# Designing a minibinder for a Methylobacterium DUF1488 domain-containing protein

Target sequence: MPKHLCIDPHDPYAQHEVLVEFERDGSGLRLVAVIDGYDDDILGDLVEAQREDLRREIADADCPLADPIPMPPNHGTTSSLAPR

Starting binder: SPMIVLDAYAELARERAEAKAALKELKEKGLDPKVAAEMEGILEEMKVIKNQLYELFLEMMKNGETEEMIEEFNRLNAEAEFLTRSFKAILAQQ

Predicted complex (target, then binder):
């Protein structure tokens, strides 16, 4: 099952990520699950515009010039995903 | 401004996620099914309001802010605060 880390749609300040499980379907993407930091699948909690944003984020990851996430300014010390 | 609406959306989304986690822990400890159903109902109402706030934000971004949109925001935000307080009141009784 292909998986991708995306910005949590419930966090517009991009401080948290979700693990998106998806399937490629020809040239399109079908979202299977959106797992948040509480280990909950929130796919059913999103509006369609947010699901489209997730699909676009995954599709843009195939672009060699994409800058995936601008870091929010919370002193840059809070990401649990960042190595030191 | 649409950013105020987005901030309210983000706050409600965060509060709802925390409430879901708290309910999950209570259910593991043997919560009364009637109380669980009431709390789940509040979470569902919070989801509806959360999504209405996001749609309002998108509408403001697309069409500009109107007095009618500001009135709708005040209504949705008051309901969001009421739902959050209601959930926390039940949680505190457990």

All structures and binding effects described here are computed, not measured.

## Step 1

Q: What does A13V/R16E/K20E, in the binder's first helix, do to the starting design?

A: It is predicted to destabilize the complex severely, and no reliable binding arrangement emerges. Originally, binder A13 rests against target H10, while binder R16 and K20 form salt bridges with target D45. Glutamates would probably repel that aspartate, although the bulkier valine may also contribute. The starting design remains the running best.

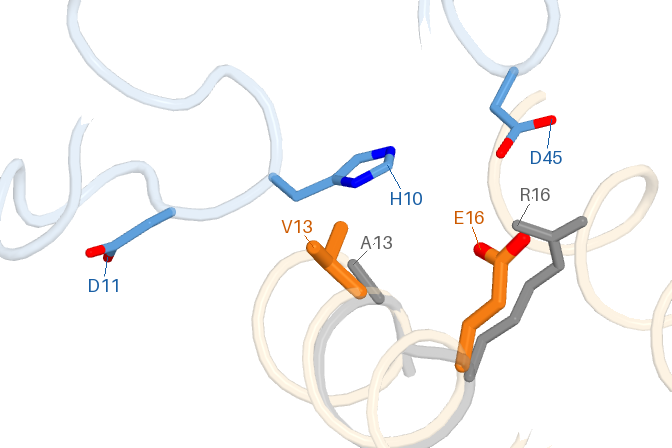
A13V and R16E overlaid on the earlier complex near target H10, D11 and D45, with old side chains gray, new ones orange and target residues blue. Throughout, dashed lines are the polar contacts of just the one model drawn; a bond that most other predictions lack is treated as absent in the text.

## Step 2

Q: How does R16A/E18N, also in helix 1, compare?

A: Computed binding goes down. Alanine cannot keep binder R16's salt bridge to target D45, and N18 loses the glutamate's faint contact with target Y38. Binder K47 picks up a bridge to target D45 as binder K20 loses its own, so the exchange apparently fails to compensate. Neither substitution is kept.

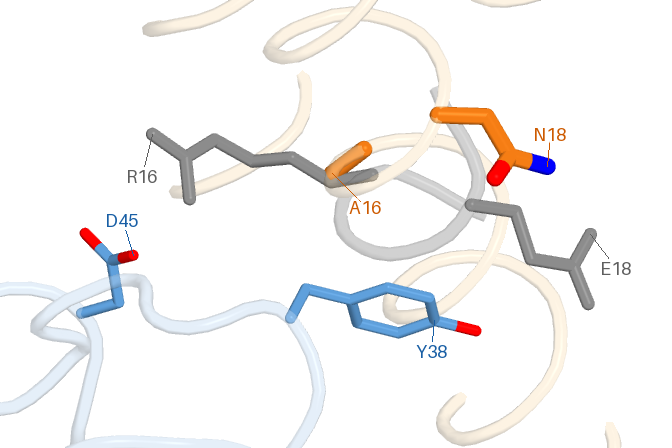
E18N and R16A near target Y38 and D45.

## Step 3

Q: What follows from Y9F/K47R, two conservative substitutions in helices 1 and 2?

A: The pair is predicted to strengthen binding and becomes the running best. Binder F9 still lies against target H10 but gives up the tyrosine's hydrogen bond to target Q50, which seems dispensable. Binder R47 touches target D45, as the lysine did. Elsewhere, binder K20 gains a salt bridge to target D40 and binder E55 meets target V47. These indirect gains may explain the result.

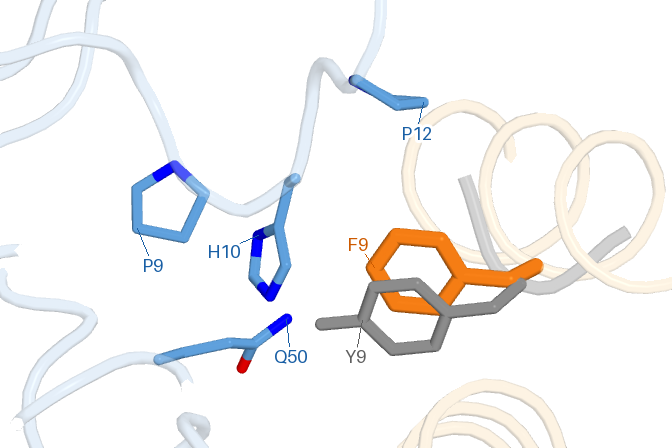
Y9F beside target P9, H10, P12 and Q50.

## Step 4

Q: Where does M3F/A17M/R47K rank?

A: It ranks lower than the running best and is dropped. Binder position 3 has no lasting target contact with either side chain, M17 meets target Y38 as alanine did, and K47 stays against target D45. These unchanged contacts do not explain the decline.

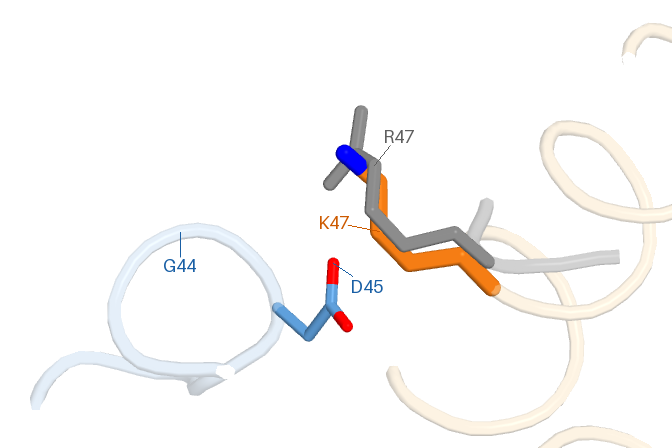
R47K beside target G44 and D45.

## Step 5

Q: What happens when D7E/A10I enlarges two side chains early in helix 1?

A: Binding is predicted to weaken, so the running best stands. Binder E7 keeps the hydrogen bond to target Y13 and also leans against that residue. Binder I10 touches target Y13 as well as the alanine's partner, target P12. However, binder K20 loses its salt bridge to target D40, so the extra local contact may come at a cost farther along the helix.

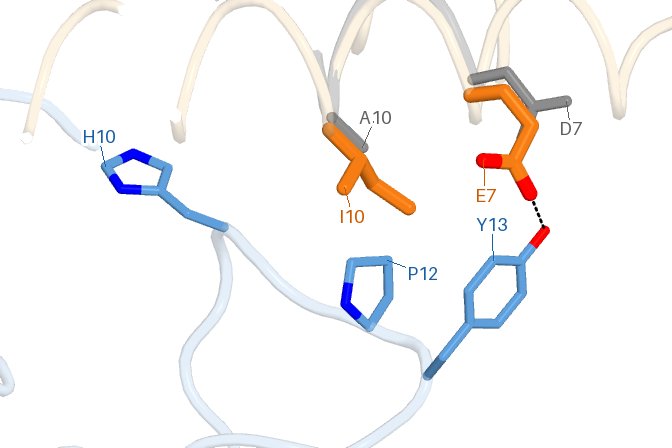
A10I and D7E near target H10, P12 and Y13.

## Step 6

Q: How does E18P/E55L, replacing a glutamate in each of the first two helices, fare?

A: It is favored by the calculation and becomes the running best. Binder P18 sits against target Y38, which the glutamate only grazed. Binder L55 takes over the contact with target V47, and the binder shifts position. Nonpolar side chains plausibly suit these aromatic and aliphatic partners, and shedding negative charge may help against an acidic target. Proline often disrupts helices, however, and the two effects cannot be separated.

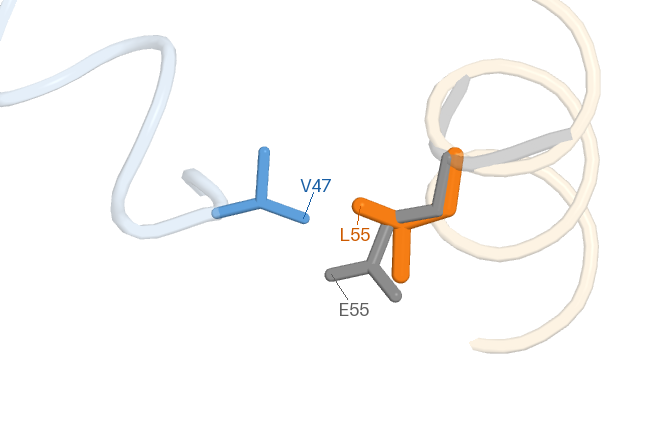
E55L beside target V47.

## Step 7

Q: What is the effect of R47M/K50E in helix 2?

A: Computed binding falls sharply, with no dependable model of the complex, and both are discarded. Binder R47 lay against target D45, while binder K50 nestled against target H10 and hydrogen-bonded to it and to the target D45 backbone. Glutamate cannot donate those bonds as lysine does, and the loss of positive charge beside an aspartate is probably costly too.

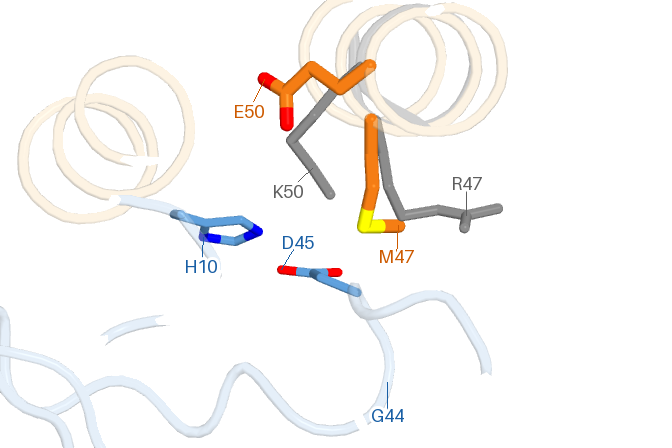
K50E and R47M overlaid on the earlier complex near target H10, G44 and D45.

## Step 8

Q: What does exchanging two helix 2 leucines for charged residues, L55E/L58K, do?

A: It is strongly disfavored by the calculation, which finds no trustworthy placement for the binder. Binder L55 covered target V47, and binder L58 just reached target A49. Charged groups likely suit this nonpolar patch poorly, though earlier designs did accommodate E55, so that reversal alone may not explain the loss. Both leucines stay.

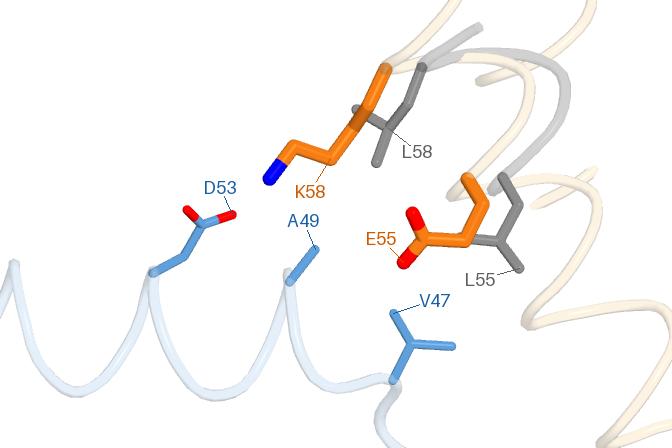
L55E and L58K near target V47, A49 and D53.

## Step 9

Q: How does L6I/R16K/A21L, spread along helix 1, rank?

A: It ranks far lower and is not kept. Each position retains its partner: binder I6 touches target P12, K16 bridges to target D45, and L21 skims target Y38. Yet the binder moves, and its K20 loses the salt bridge to target D45 while its N51 loses a hydrogen bond to that residue's backbone. The new shapes may disturb the fit around this aspartate.

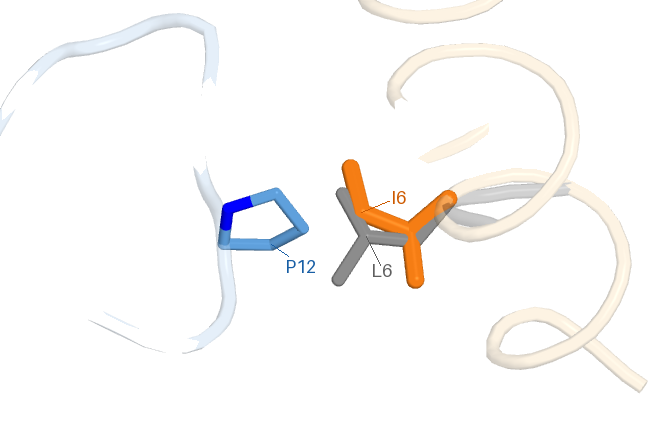
L6I beside target P12, with the old binder overlaid on the new arrangement.

## Step 10

Q: What comes of F9W/A13I, which adds bulk a helical turn apart?

A: Binding is predicted to weaken greatly, leaving the running best unchanged. Both binder positions still touch target H10, and the tryptophan also reaches target P9 and P12. But the binder is repositioned, and its D7 loses the hydrogen bond to target Y13. Crowding against the target loop is a plausible cause.

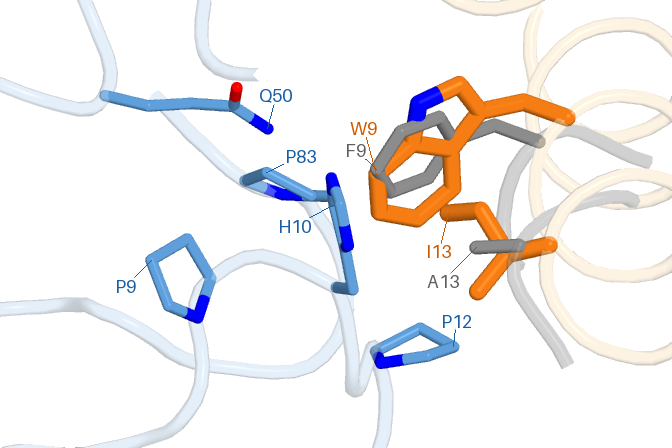
F9W and A13I near target P9, H10, P12 and Q50.

## Step 11

Q: And how does F9W/A13K/A21L fare?

A: It is predicted to destabilize the complex drastically, yields no credible arrangement, and is dropped. Binder F9 and A13 had flanked target H10, with binder A21 at the edge of target Y38. Valine, isoleucine and lysine at binder position 13 have all accompanied large losses. That suggests limited room, although none was tried alone.

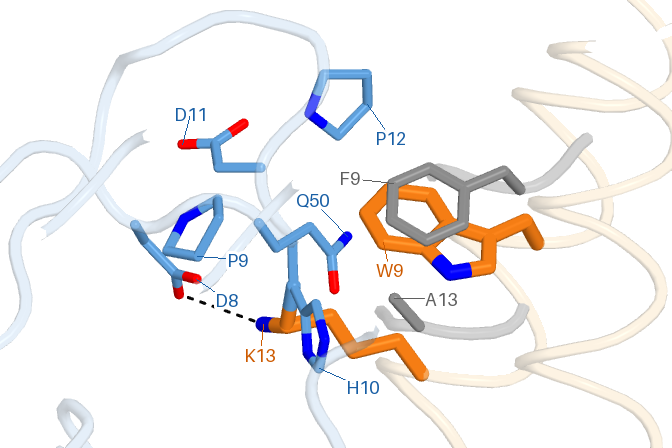
F9W and A13K near target D8, P9, H10, D11 and P12.

## Step 12

Q: What does the calculation make of R16K/A17F/N51M?

A: It strongly disfavors the combination and cannot place the binder reliably, so nothing carries forward. Binder R16 bridged to target D45, A17 touched target Y38, and N51 hydrogen-bonded to the target D45 backbone while touching target V47. Methionine cannot replace that hydrogen bond, and phenylalanine may be too large for the alanine's space.

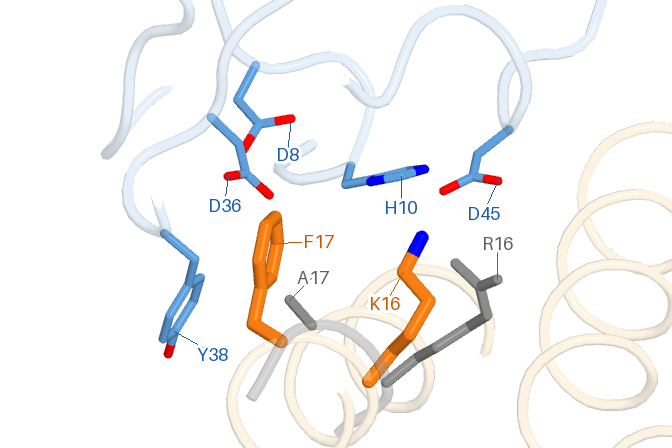
R16K and A17F overlaid on the earlier complex near target D8, H10, D36, Y38 and D45.

## Step 13

Q: What happens with D7E/K20R, which preserves both charges in helix 1?

A: Computed binding is essentially unchanged, and the running best is retained. The binder shifts, and its E7 only brushes target Y13, without the aspartate's hydrogen bond. Binder R20 still touches target D40 and bridges to target D45, but the lysine's bridge to target D40 passes to binder K24. Losses and gains appear to balance.

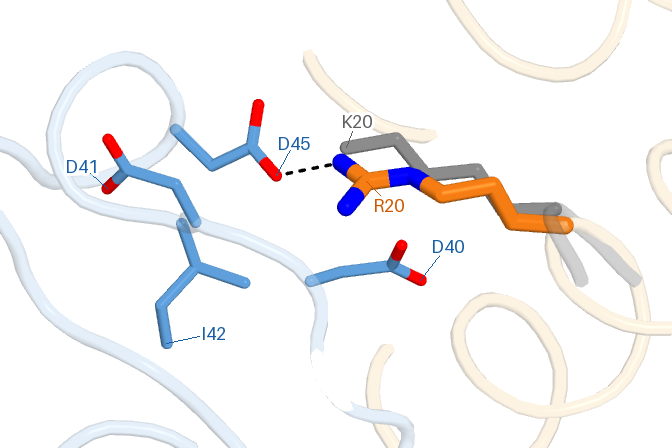
K20R near target D40, D41, I42 and D45.

## Step 14

Q: How does L6M/K50Y, with one substitution in each of the first two helices, compare?

A: It ranks much lower and is set aside. Binder M6 preserves the contact with target P12. Binder Y50 still lies against target H10 but makes neither of the lysine's hydrogen bonds, to that histidine or to the target D45 backbone, and the binder moves. An aromatic ring seems a poor replacement for the flexible, charged donor.

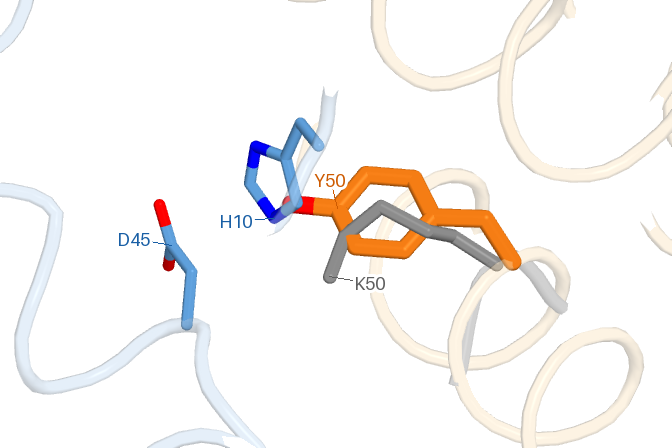
K50Y beside target H10 and D45.

## Step 15

Q: What results when A21V/L55A enlarges one nonpolar side chain and trims another?

A: Computed binding drops steeply, so neither is kept. Binder V21 makes fuller contact with target Y38 than alanine did, but A55 no longer holds against target V47, and the binder settles differently. Uncovering target V47 is a likely cost, though a larger residue at binder position 21 also accompanied the losses in steps 9 and 11.

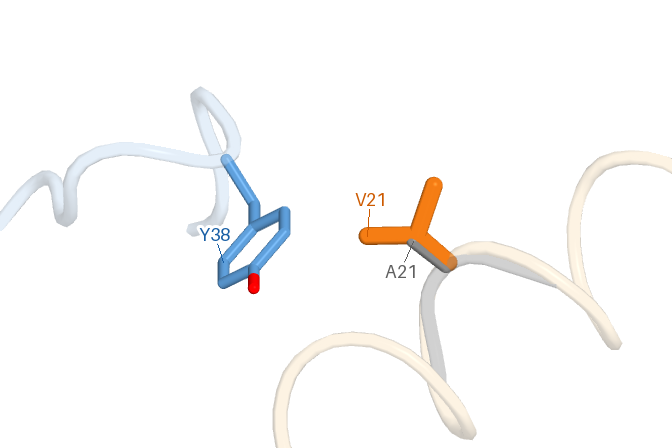
A21V beside target Y38, with the old binder overlaid on the new arrangement.

## Step 16

Q: What does R47K/K50A do in helix 2?

A: It is predicted to weaken binding and is not adopted. Binder K47 maintains the contact with target D45, but A50 loses the lysine's links to target H10 and the target D45 backbone. A new contact between binder F9 and target P12 apparently does not make up for them. The return to K47, also present in step 4, may contribute.

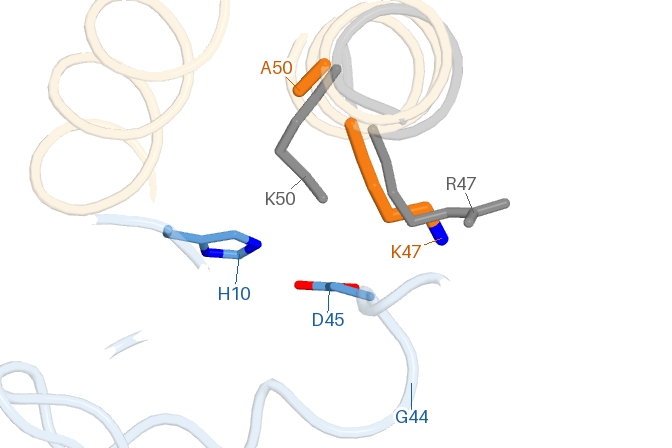
R47K and K50A near target H10, G44 and D45.

## Step 17

Q: How does R14Q/A17D/N74R, spanning helices 1 and 3, fare?

A: It is predicted to stabilize the complex and becomes the running best. Binder Q14 hydrogen-bonds to the target H10 backbone, where arginine had no lasting contact. Binder D17 keeps the alanine's contact with target Y38 and now touches and hydrogen-bonds to target H10. These bonds may outweigh the aspartate's closeness to the like charges of target D8, D36 and D45. Binder position 74 makes no persistent target contact before or after, and no single substitution can be credited.

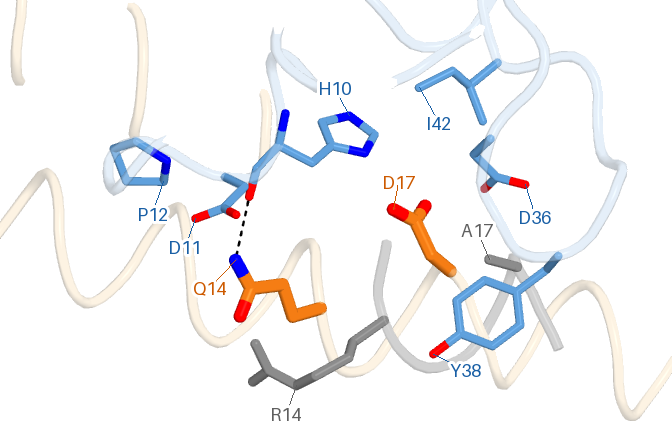
A17D and R14Q near target H10, D11, P12, D36, Y38 and I42.

## Step 18

Q: What follows from P18E/Y54F, which restores a glutamate and removes a hydroxyl?

A: Computed binding goes down a long way, with no convincing complex, and both are rejected. Binder P18 rested on target Y38, and binder Y54 on target V47 and Q50. Glutamate beside binder D17 might put too much negative charge near the acidic target. The tyrosine hydroxyl could also matter, though its contacts do not show why.

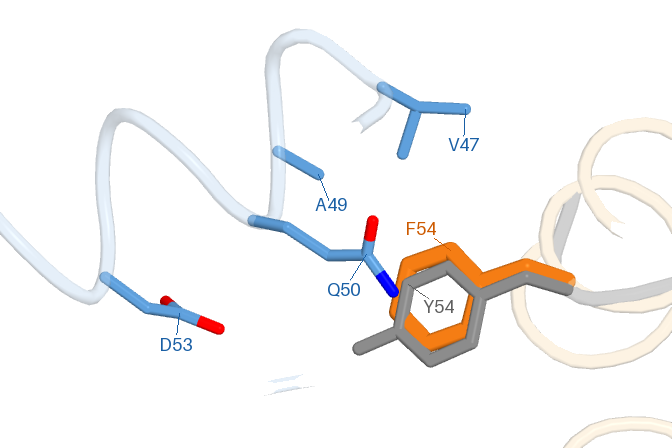
Y54F overlaid on the earlier complex near target V47, A49, Q50 and D53.

## Step 19

Q: Where does D7I/Q14N, in helix 1, rank?

A: It ranks far below the running best, and the binder's placement is uncertain. Binder D7 hydrogen-bonded to target Y13, which isoleucine's side chain cannot do. Binder Q14 bonded to the target H10 backbone, which the shorter asparagine may not reach. Neither substitution is kept.

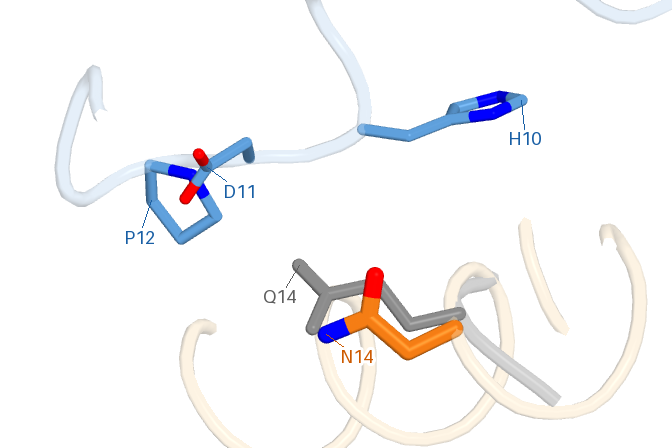
Q14N overlaid on the earlier complex near target H10, D11 and P12.

## What this target wants from a binder

The best design overall comes from step 17 and carries Y9F/R14Q/A17D/E18P/K47R/E55L/N74R. It ranks far higher than the start, and its interface is predicted with confidence.

Final binder: SPMIVLDAFAELAQERDPAKAALKELKEKGLDPKVAAEMEGILEEMRVIKNQLYLLFLEMMKNGETEEMIEEFRRLNAEAEFLTRSFKAILAQQ

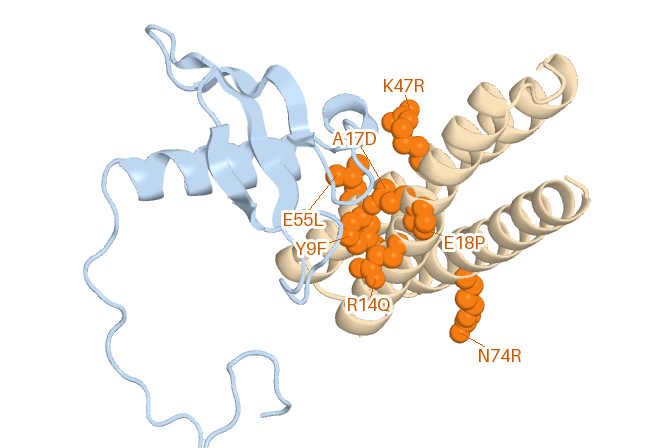
The whole final complex, with the target pale blue, the binder pale orange and side chains that differ from the start as orange spheres.

The predictions favor an interface built from helices 1 and 2 around target H10 and D45. On the acidic side, they favor positive residues: binder R16, K20 and R47 at target D45, and binder K24 at target D40. Binder K50 links target H10 to the target D45 backbone, and every variant replacing it ranks lower. Binder N51 adds a hydrogen bond to that same backbone.

Around the target's H10 loop, the predictions favor a close fit with well-placed polar groups. Binder F9 and the small A13 touch the histidine, while binder Q14 and D17 hydrogen-bond to it. Binder L6 and A10 meet target P12, and binder D7 bonds to target Y13. Nonpolar surfaces complete the interface, with binder P18 and A21 against target Y38 and binder Y54 and L55 against target V47.

The predictions disfavor variants with negative charge at binder positions 16, 20 or 50, extra bulk at 9, 10, 13 or 21, or a tiny or charged residue at 55. Because substitutions were always made in groups, these preferences are inferences from combinations.